Q: What is the target, and where does the antibody sit on it?

A: It is a bacterial DUF952 domain-containing protein. The antibody Fv covers a mostly loop-built site with a short helix, exposed aromatic rings and several acidic side chains.

Q: These are the starting sequences, numbered sequentially along each chain.

Target: MIAQGRILHVTTPEAWRRDAETPFYEAESLASEGFIHNCRPGQLRGVLGRHFAGHRALVLLVVDASRLTSEVREEESHGETFPHVYGPIDRAAVVSVLPIETDSTGRFTLPEGIE

Antibody: VH: DVQLQESGPSLVKPSQTLSLTCSVTGDPGKVLYWSWIRKFPGNRLEYMGFVDYDGNAEYNPSLKSRISITRDTSKNQYYLDLNSVTTEDTATYYCANALLRYWGQGTLVTVSA VL: DIVLTQSPATLSVTPGNSVSLSCRASQSVNLKLHWYQQKSHESPRLLIKYASYLLSGIPSRFSGSGSGTDFTLSINSVETEDFGMYFCQQALKLLTTFGGGTKLEIK

The two are predicted to dock like this:
């Protein structure tokens, strides 16, 4: 079970390691959309299906929203409300980095307690 | 690659509205957050404002009564309207993305009678 | 508004010498301070992000330091291609601001 007040970000290993020496993580969406996409545990399967079809291996960031120095806005998308981070994610706010991979059917196997 | 191009008039008369378009081309994906910046003849940069993911805009307080930033996502275009211009609005105008990493080449707008 | 004050306004230097440019913020911006270079007839180019992190492709003679309210851009052994305008930018707020700029010119 993910602790209350935590949000999830799906990214690639390459994106997570980019500029790893800096105190801030920047997703590509920060430049193009002005925010970094995040979701809550119950929303994760939907996010994977809509935006990450075809990926075999990804990285799940577990983010403690209380440690962020960027504004979090609750915004509607696809009939749900998502936590969008308007600015970089403080690396110190990332409490877990969890690799996820697809099984033989193409479905992601998620770590226990993540949903 | 993302490419940005400002377009609009190079000469505007005082009291008129300056209207500029930023067109985004190349492989931009979904570009939904947009900034306008200007550079005055004395080389000072001024951040003018942005339009965000939801289409909401925020503006530099010094311009708030005269500025409008809008978008047409179907055309991948972003717009700047600056009302009631004076010669003090003569500047090179740039559009840029949220992180100010991709900038247009700029367009000089002269406000003169 | 967060006001950024850059000094000096103009800095004349002989190539080969080293310089430091100052940016002071009216309130803490933590590490969310970026440095840009703008040469004549060009768009601004990001040199340094988050106070001290040099962008790929930027010469190592450039460096940045500071946090909170006081920031410095240093150029070790200025080259002729370095002349132009330098701006700091605070990225703490979505409605960002720039400093007034420092013109680096040949002595």
């Amino acid at each position: 079970m993910i602790a209350q007040g935590r949000i999830l970000h799906v990214t690639t290993p390459e994106a997570w390691r980019r500029d790893a020496e800096t105190p801030f993580y920047e997703a590509e969406s920060l430049a193009s959309e002005g925010f970094i996409h995040n979701c809550r545990p119950g929303q994760l399967r939907g996010v994977l299906g809509r935006h990450f079809a075809g990926h075999r291996a990804l990285v799940l960031l577990v983010v403690d929203a209380s440690r962020l120095t960027s504004e979090v806005r609750e915004e509607e998308s696809h009939g749900e409300t998502f936590p969008h981070v308007y600015g970089p994610i403080d690396r110190a706010a990332v409490v877990s980095v969890l690799p996820i991979e697809t099984d033989s059917t193409g479905r992601f196997t998620l770590p226990e307690g993540i949903e | 690659d993302v490419q940005l191009q400002e377009s609009g008039p190079s000469l505007v008369k005082p009291s008129q509205t300056l209207s500029l378009t930023c067109s985004v081309t190349g492989d931009p994906g979904k570009v939904l957050y947009w900034s306008w910046i200007r550079k005055f003849p004395g080389n000072r940069l001024e951040y003018m404002g942005f339009v965000d993911y939801d289409g909401n805009a925020e503006y530099n307080p010094s311009l708030k009564s005269r500025i409008s930033i809008t978008r047409d996502t179907s055309k991948n275009q972003y717009y700047l309207d600056l009302n009631s211009v004076t010669t003090e609005d003569t500047a090179t105008y740039y559009c840029a993305n949220a992180l100010l990493r991709y900038w247009g080449q700029g367009t000089l707008v002269t406000v003169s009678a | 508004d967060i006001v950024l004050t850059q000094s000096p306004a103009t800095l004349s230097v002989t190539p080969g010498n080293s310089v430091s440019l100052s940016c002071r913020a009216s309130q803490s911006v933590n590490l969310k301070l970026h440095w840009y270079q703008q040469k004549s007839h060009e768009s601004p180019r990001l040199l340094i992000k988050y106070a001290s992190y040099l962008l790929s492709g930027i010469p190592s003679r450039f460096s940045g330091s500071g946090s909170g309210t006081d920031f410095t851009l240093s150029i070790n052994s200025v080259e002729t291609e370095d002349f132009g305008m330098y701006f700091c930018q605070q990225a703490l707020k979505l409605l960002t601001t720039f400093g007034g700029g420092t013109k680096l010119e040949i002595k």

How much here is measured?

A: Nothing: all structures and outcomes are computed predictions, and real binding may differ.

Q: Heavy-chain Y53 in CDR-H2 rests against target F35 and H84. What does Y53L do?

A: Predicted affinity falls sharply, and the mutant cannot be placed reliably. In this design, leucine may be a poor substitute for a ring lying against other rings.

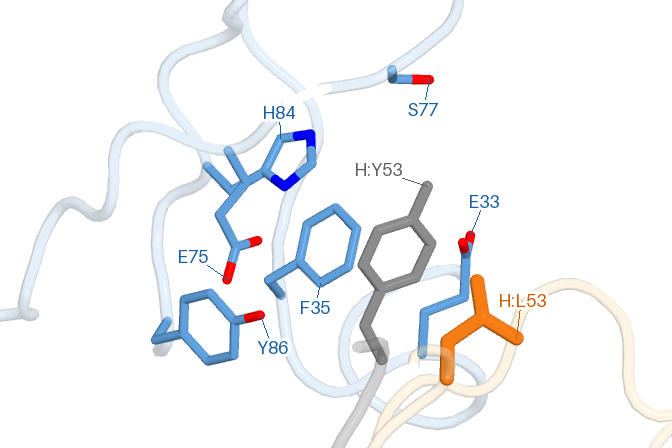
Heavy-chain Y53L near target F35 and H84, with the old side chain gray, the new one orange and target residues blue. Only one of the repeated predictions is pictured each time, with dashes for its possible hydrogen bonds; only those that persist from model to model count as bonds in the text.

Q: Heavy-chain Y33 in CDR-H1 lies against target E33 and G34. What about Y33R?

A: The modelled interface improves, making this the working design. R33 keeps those contacts, reaches target Y86, and hydrogen-bonds to the backbones of S32 and G34. Heavy-chain L32 and light-chain K32 also gain packing, which together probably outweighs a lost salt bridge between heavy-chain D52 and target R73.

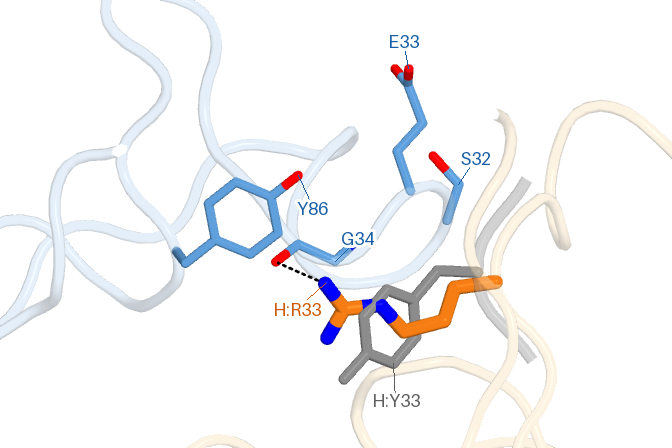
Heavy-chain Y33R with target S32, E33, G34 and Y86.

Q: Heavy-chain D52 now has no steady partner. Light-chain K32 touches target F24 and P88 and hydrogen-bonds to T69 and S70, while light-chain Y53 meets E21 and T22. What if D52H, K32L and Y53G come together?

A: The modelled interface deteriorates badly, leaving no trustworthy pose. Removing the tyrosine's packing could contribute, but the three effects cannot be separated.

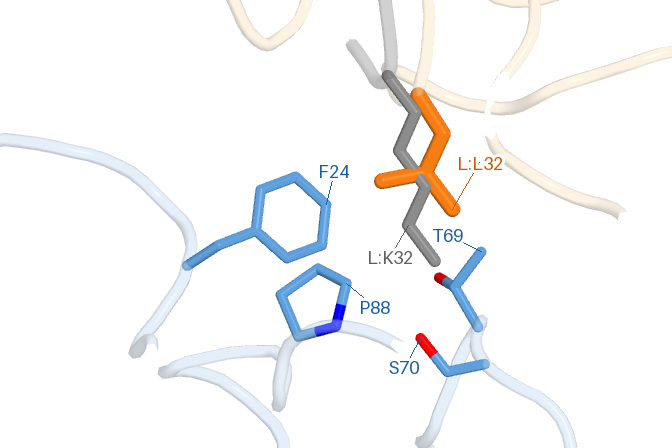
Light-chain K32L with target F24, T69, S70 and P88.

Q: Heavy-chain G29 in CDR-H1 only grazes target S32. Does G29S matter?

A: Predicted affinity rises, and serine is carried forward. It also just grazes S32, so contacts do not explain the gain.

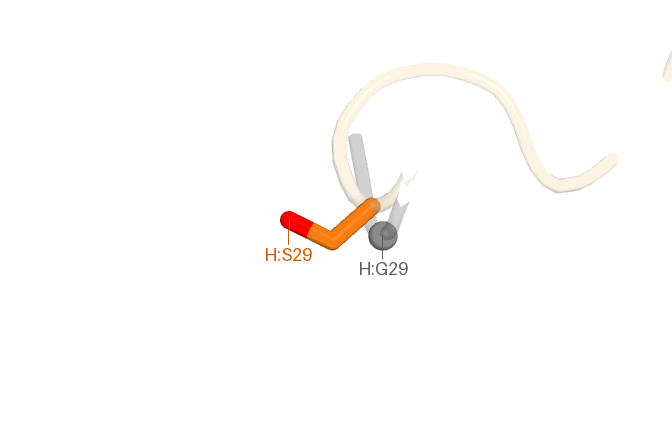
Heavy-chain G29S, with no target residue close enough to draw.

Q: Heavy-chain R101 in CDR-H3 forms a salt bridge with target E26. How does R101Y fare?

A: Predicted affinity falls. Tyrosine hydrogen-bonds to E26 and light-chain L31 gains contact with target F24, but these apparently cannot replace the charge pairing. Arginine stays.

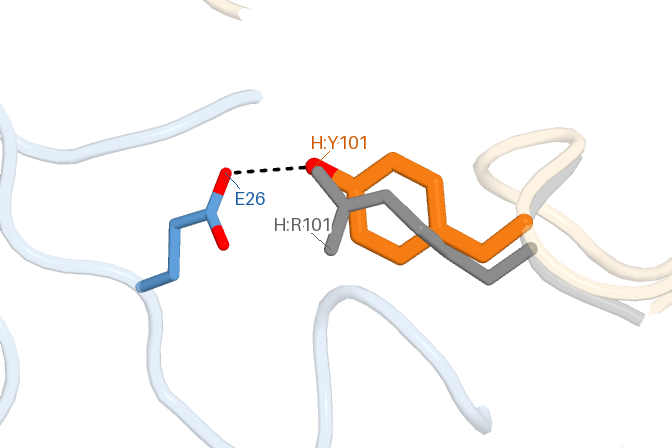
Heavy-chain R101Y with target E26.

Q: Heavy-chain S29 brushes target S32, and heavy-chain E58 pairs with R73. Light-chain Y50 in CDR-L2 contacts target F24, E26 and P88, hydrogen-bonding to E26. What follows from S29I, E58D and Y50Q?

A: A steep fall in predicted affinity, with the pose uncertain. The shorter acid might miss R73, and glutamine lacks tyrosine's broad face, but neither is tested alone.

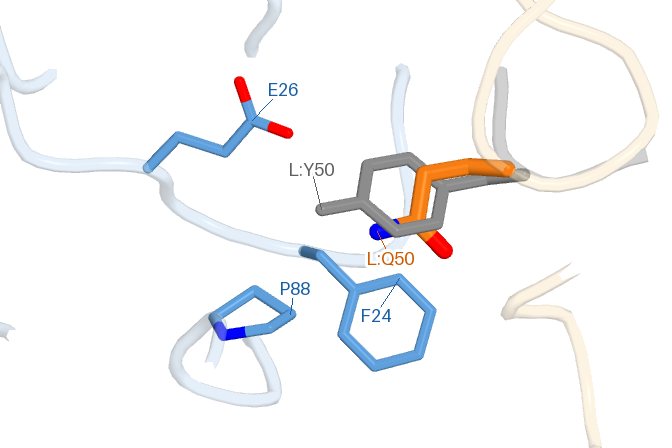
Light-chain Y50Q with target F24, E26 and P88.

Q: Heavy-chain Y53 now lacks steady contact. In CDR-L1, light-chain N30 skims target T69, while K32 touches F24 and hydrogen-bonds to T69 and S70. What about heavy-chain Y53K with light-chain N30K and K32L?

A: The modelled interface improves, and all three join the working design. K53 only brushes target E33, and K30 skims T69. L32 trades hydrogen bonds for packing against F24, T69 and P88. Leucine plausibly suits that largely nonpolar patch, though the credit belongs to the trio.

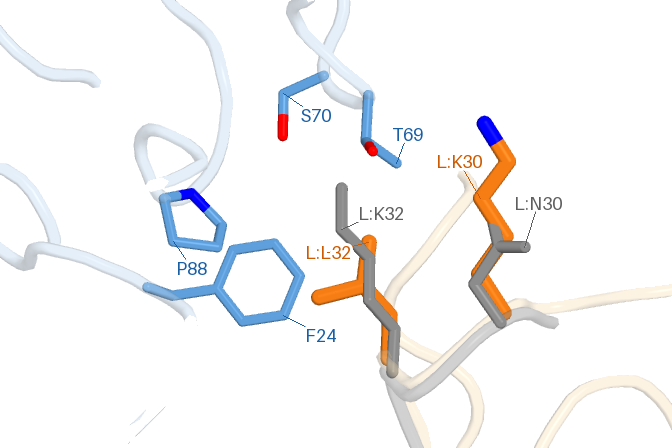
Light-chain K32L and N30K with target F24, T69, S70 and P88.

Q: Light-chain framework residue K49 forms salt bridges with target D19 and E26. What happens with K49D?

A: Predicted affinity falls steeply, so lysine remains. Both bridges vanish, and aspartate sits near E26, where like charges probably repel. Light-chain Y53 also loses hold of target E21.

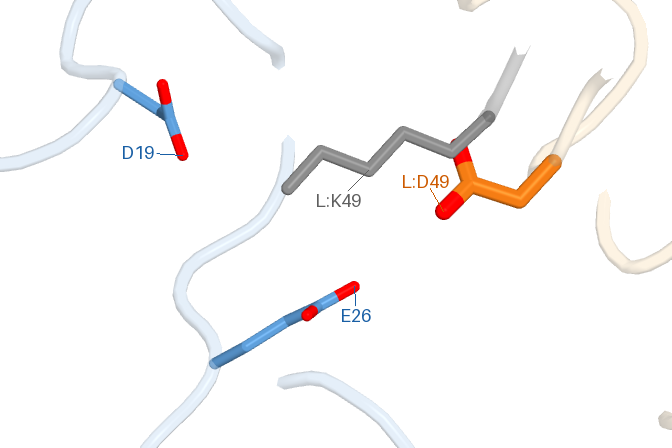
Light-chain K49D with target D19 and E26.

Q: Heavy-chain N97 in CDR-H3 hydrogen-bonds to the target's A31 backbone, and light-chain L32 sits against F24, T69 and P88. How do N97H and L32N do together?

A: The modelled interface deteriorates severely, and no dependable pose emerges. Histidine may crowd the helix, or asparagine may be too short and polar for its patch. Neither is kept.

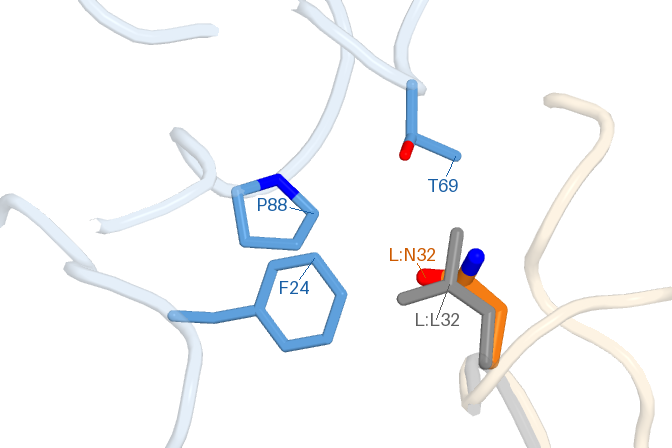
Light-chain L32N with target F24, T69 and P88.

Q: Back at light-chain K49, which bridges target D19 and E26, what does K49H do?

A: Predicted affinity falls, though less than with aspartate. Histidine merely grazes target T22 and E26, and heavy-chain R33 loses packing on E33. Both mutants suggest this position needs lysine's reach and positive charge.

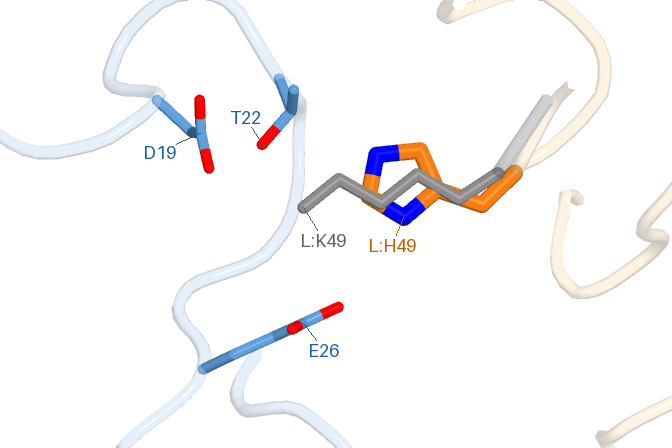
Light-chain K49H with target D19, T22 and E26.

Q: Light-chain Y53 in CDR-L2 covers target E21, T22 and P23 and hydrogen-bonds to the E21 backbone. And Y53K?

A: The modelled interface deteriorates, so tyrosine stays. K53 touches T22 and bridges to target D19, but light-chain K49 loses its own D19 bridge. The mutant seems to give up ring contacts merely to relocate a charge pair.

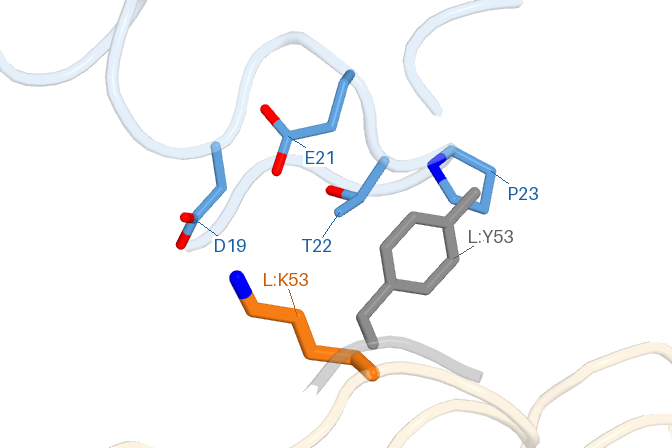
Light-chain Y53K with target D19, E21, T22 and P23.

Q: In CDR-H1, heavy-chain L32 makes a backbone hydrogen bond with target S32 and touches E33, while W34 has no steady target contact. What comes of L32Q with W34V?

A: Predicted affinity rises, and both enter the working design. Q32 keeps the backbone bond, and V34 has no steady contact either. Heavy-chain K53 now packs against target E33 and F35, while heavy-chain N97 loses its bond to A31. The loops may settle differently, but neither substitution can be credited alone.

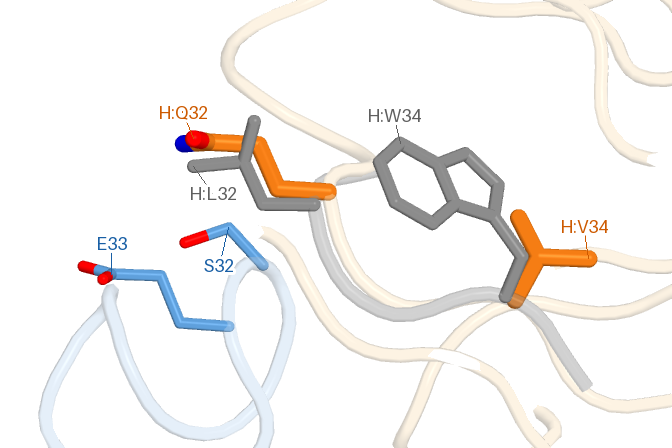
Heavy-chain L32Q and W34V with target S32 and E33.

Q: Heavy-chain A98 in CDR-H3 lightly touches target L30, A31 and G34. What does A98G change?

A: The modelled interface deteriorates. Glycine only skims A31, although heavy-chain Q32 gains contact with target E33. Alanine stays; its methyl perhaps fills a small gap or steadies the loop.

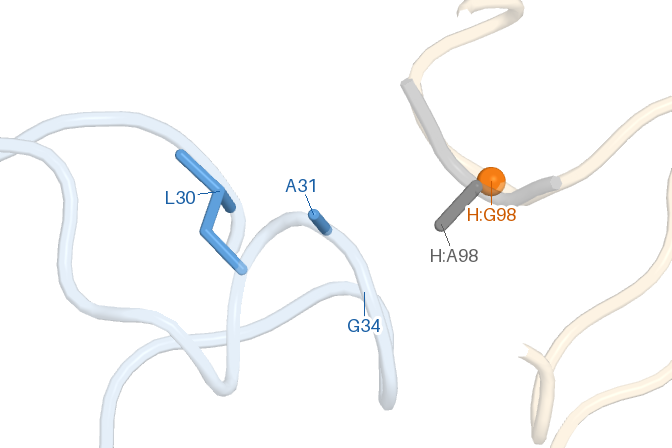
Heavy-chain A98G with target L30, A31 and G34.

Q: Light-chain L31 lies against target P23 and F24, and Y50 against F24, E26 and P88. What about L31Y with Y50T?

A: Predicted affinity falls a long way, and the pair is dropped. Y31 hardly reaches F24, T50 retains only F24, and heavy-chain R101 loses its bridge to target E26. Together the substitutions appear to loosen the grip around F24 and E26.

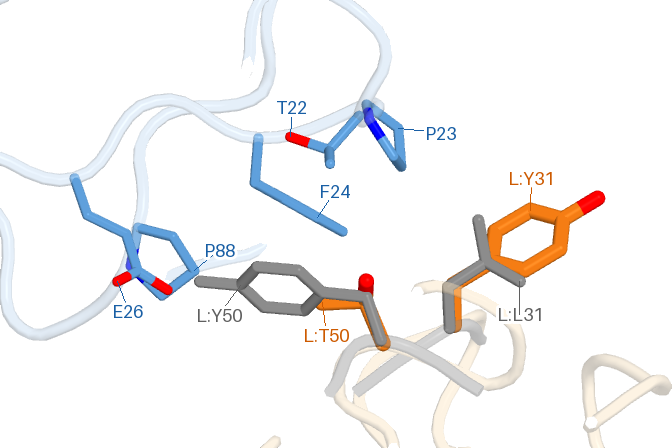
Light-chain Y50T and L31Y with target T22, P23, F24, E26 and P88.

Q: Heavy-chain K30 grazes target A31 and S32. Light-chain Y50 meets F24, E26 and P88, and Y53 covers E21 through P23. How does heavy-chain K30S fare with light-chain Y50Q and Y53H?

A: The modelled interface deteriorates. S30 grazes the same residues. Q50 keeps F24 and the E26 hydrogen bond but loses P88. H53 touches target D19 and T22, giving up E21 and P23, and light-chain K49 loses its D19 bridge. Reduced tyrosine packing is a plausible cause, though no substitution is isolated.

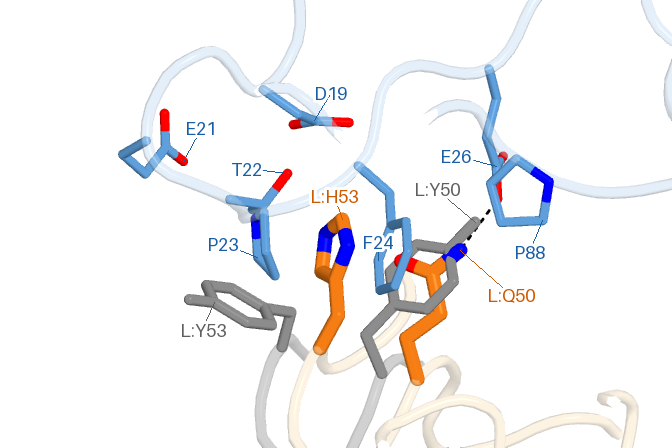
Light-chain Y50Q and Y53H with target D19, E21, T22, P23, F24, E26 and P88.

Q: Which design is best overall?

A: The one carrying heavy-chain G29S, L32Q, Y33R, W34V and Y53K with light-chain N30K and K32L. Its predicted affinity is far above the start's, and its interface is modelled confidently.

Final sequences: VH: DVQLQESGPSLVKPSQTLSLTCSVTGDPSKVQRVSWIRKFPGNRLEYMGFVDKDGNAEYNPSLKSRISITRDTSKNQYYLDLNSVTTEDTATYYCANALLRYWGQGTLVTVSA VL: DIVLTQSPATLSVTPGNSVSLSCRASQSVKLLLHWYQQKSHESPRLLIKYASYLLSGIPSRFSGSGSGTDFTLSINSVETEDFGMYFCQQALKLLTTFGGGTKLEIK

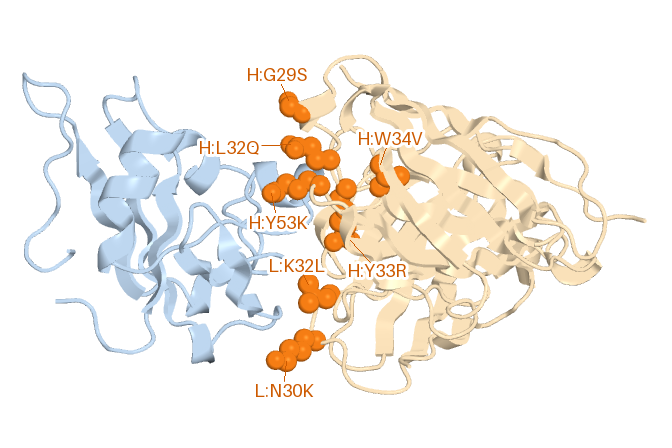
The final complex, with the target pale blue, the antibody pale orange and side chains that differ from the start as orange spheres.

Q: What does this target want from a binder?

A: The predictions favor long, positive side chains at light-chain 49 and heavy-chain 101, facing target D19 and E26. They favor tyrosines at light-chain 50 and 53 and, less certainly, leucines at light-chain 31 and 32, covering the target's E21 to F24 stretch and P88.

At the target's helix, they favor arginine at heavy-chain 33, with backbone bonds to S32, and alanine over glycine at heavy-chain 98. Heavy-chain K53 against target E33 and F35, heavy-chain E58 against R73, heavy-chain L99 against L30 and A31, and light-chain L94 against Y86 complete the interface, though their individual worth is untested.

They disfavor an acid beside target E26, neutral replacements for its positive partners, and giving up the CDR-L2 tyrosines, even for a new salt bridge.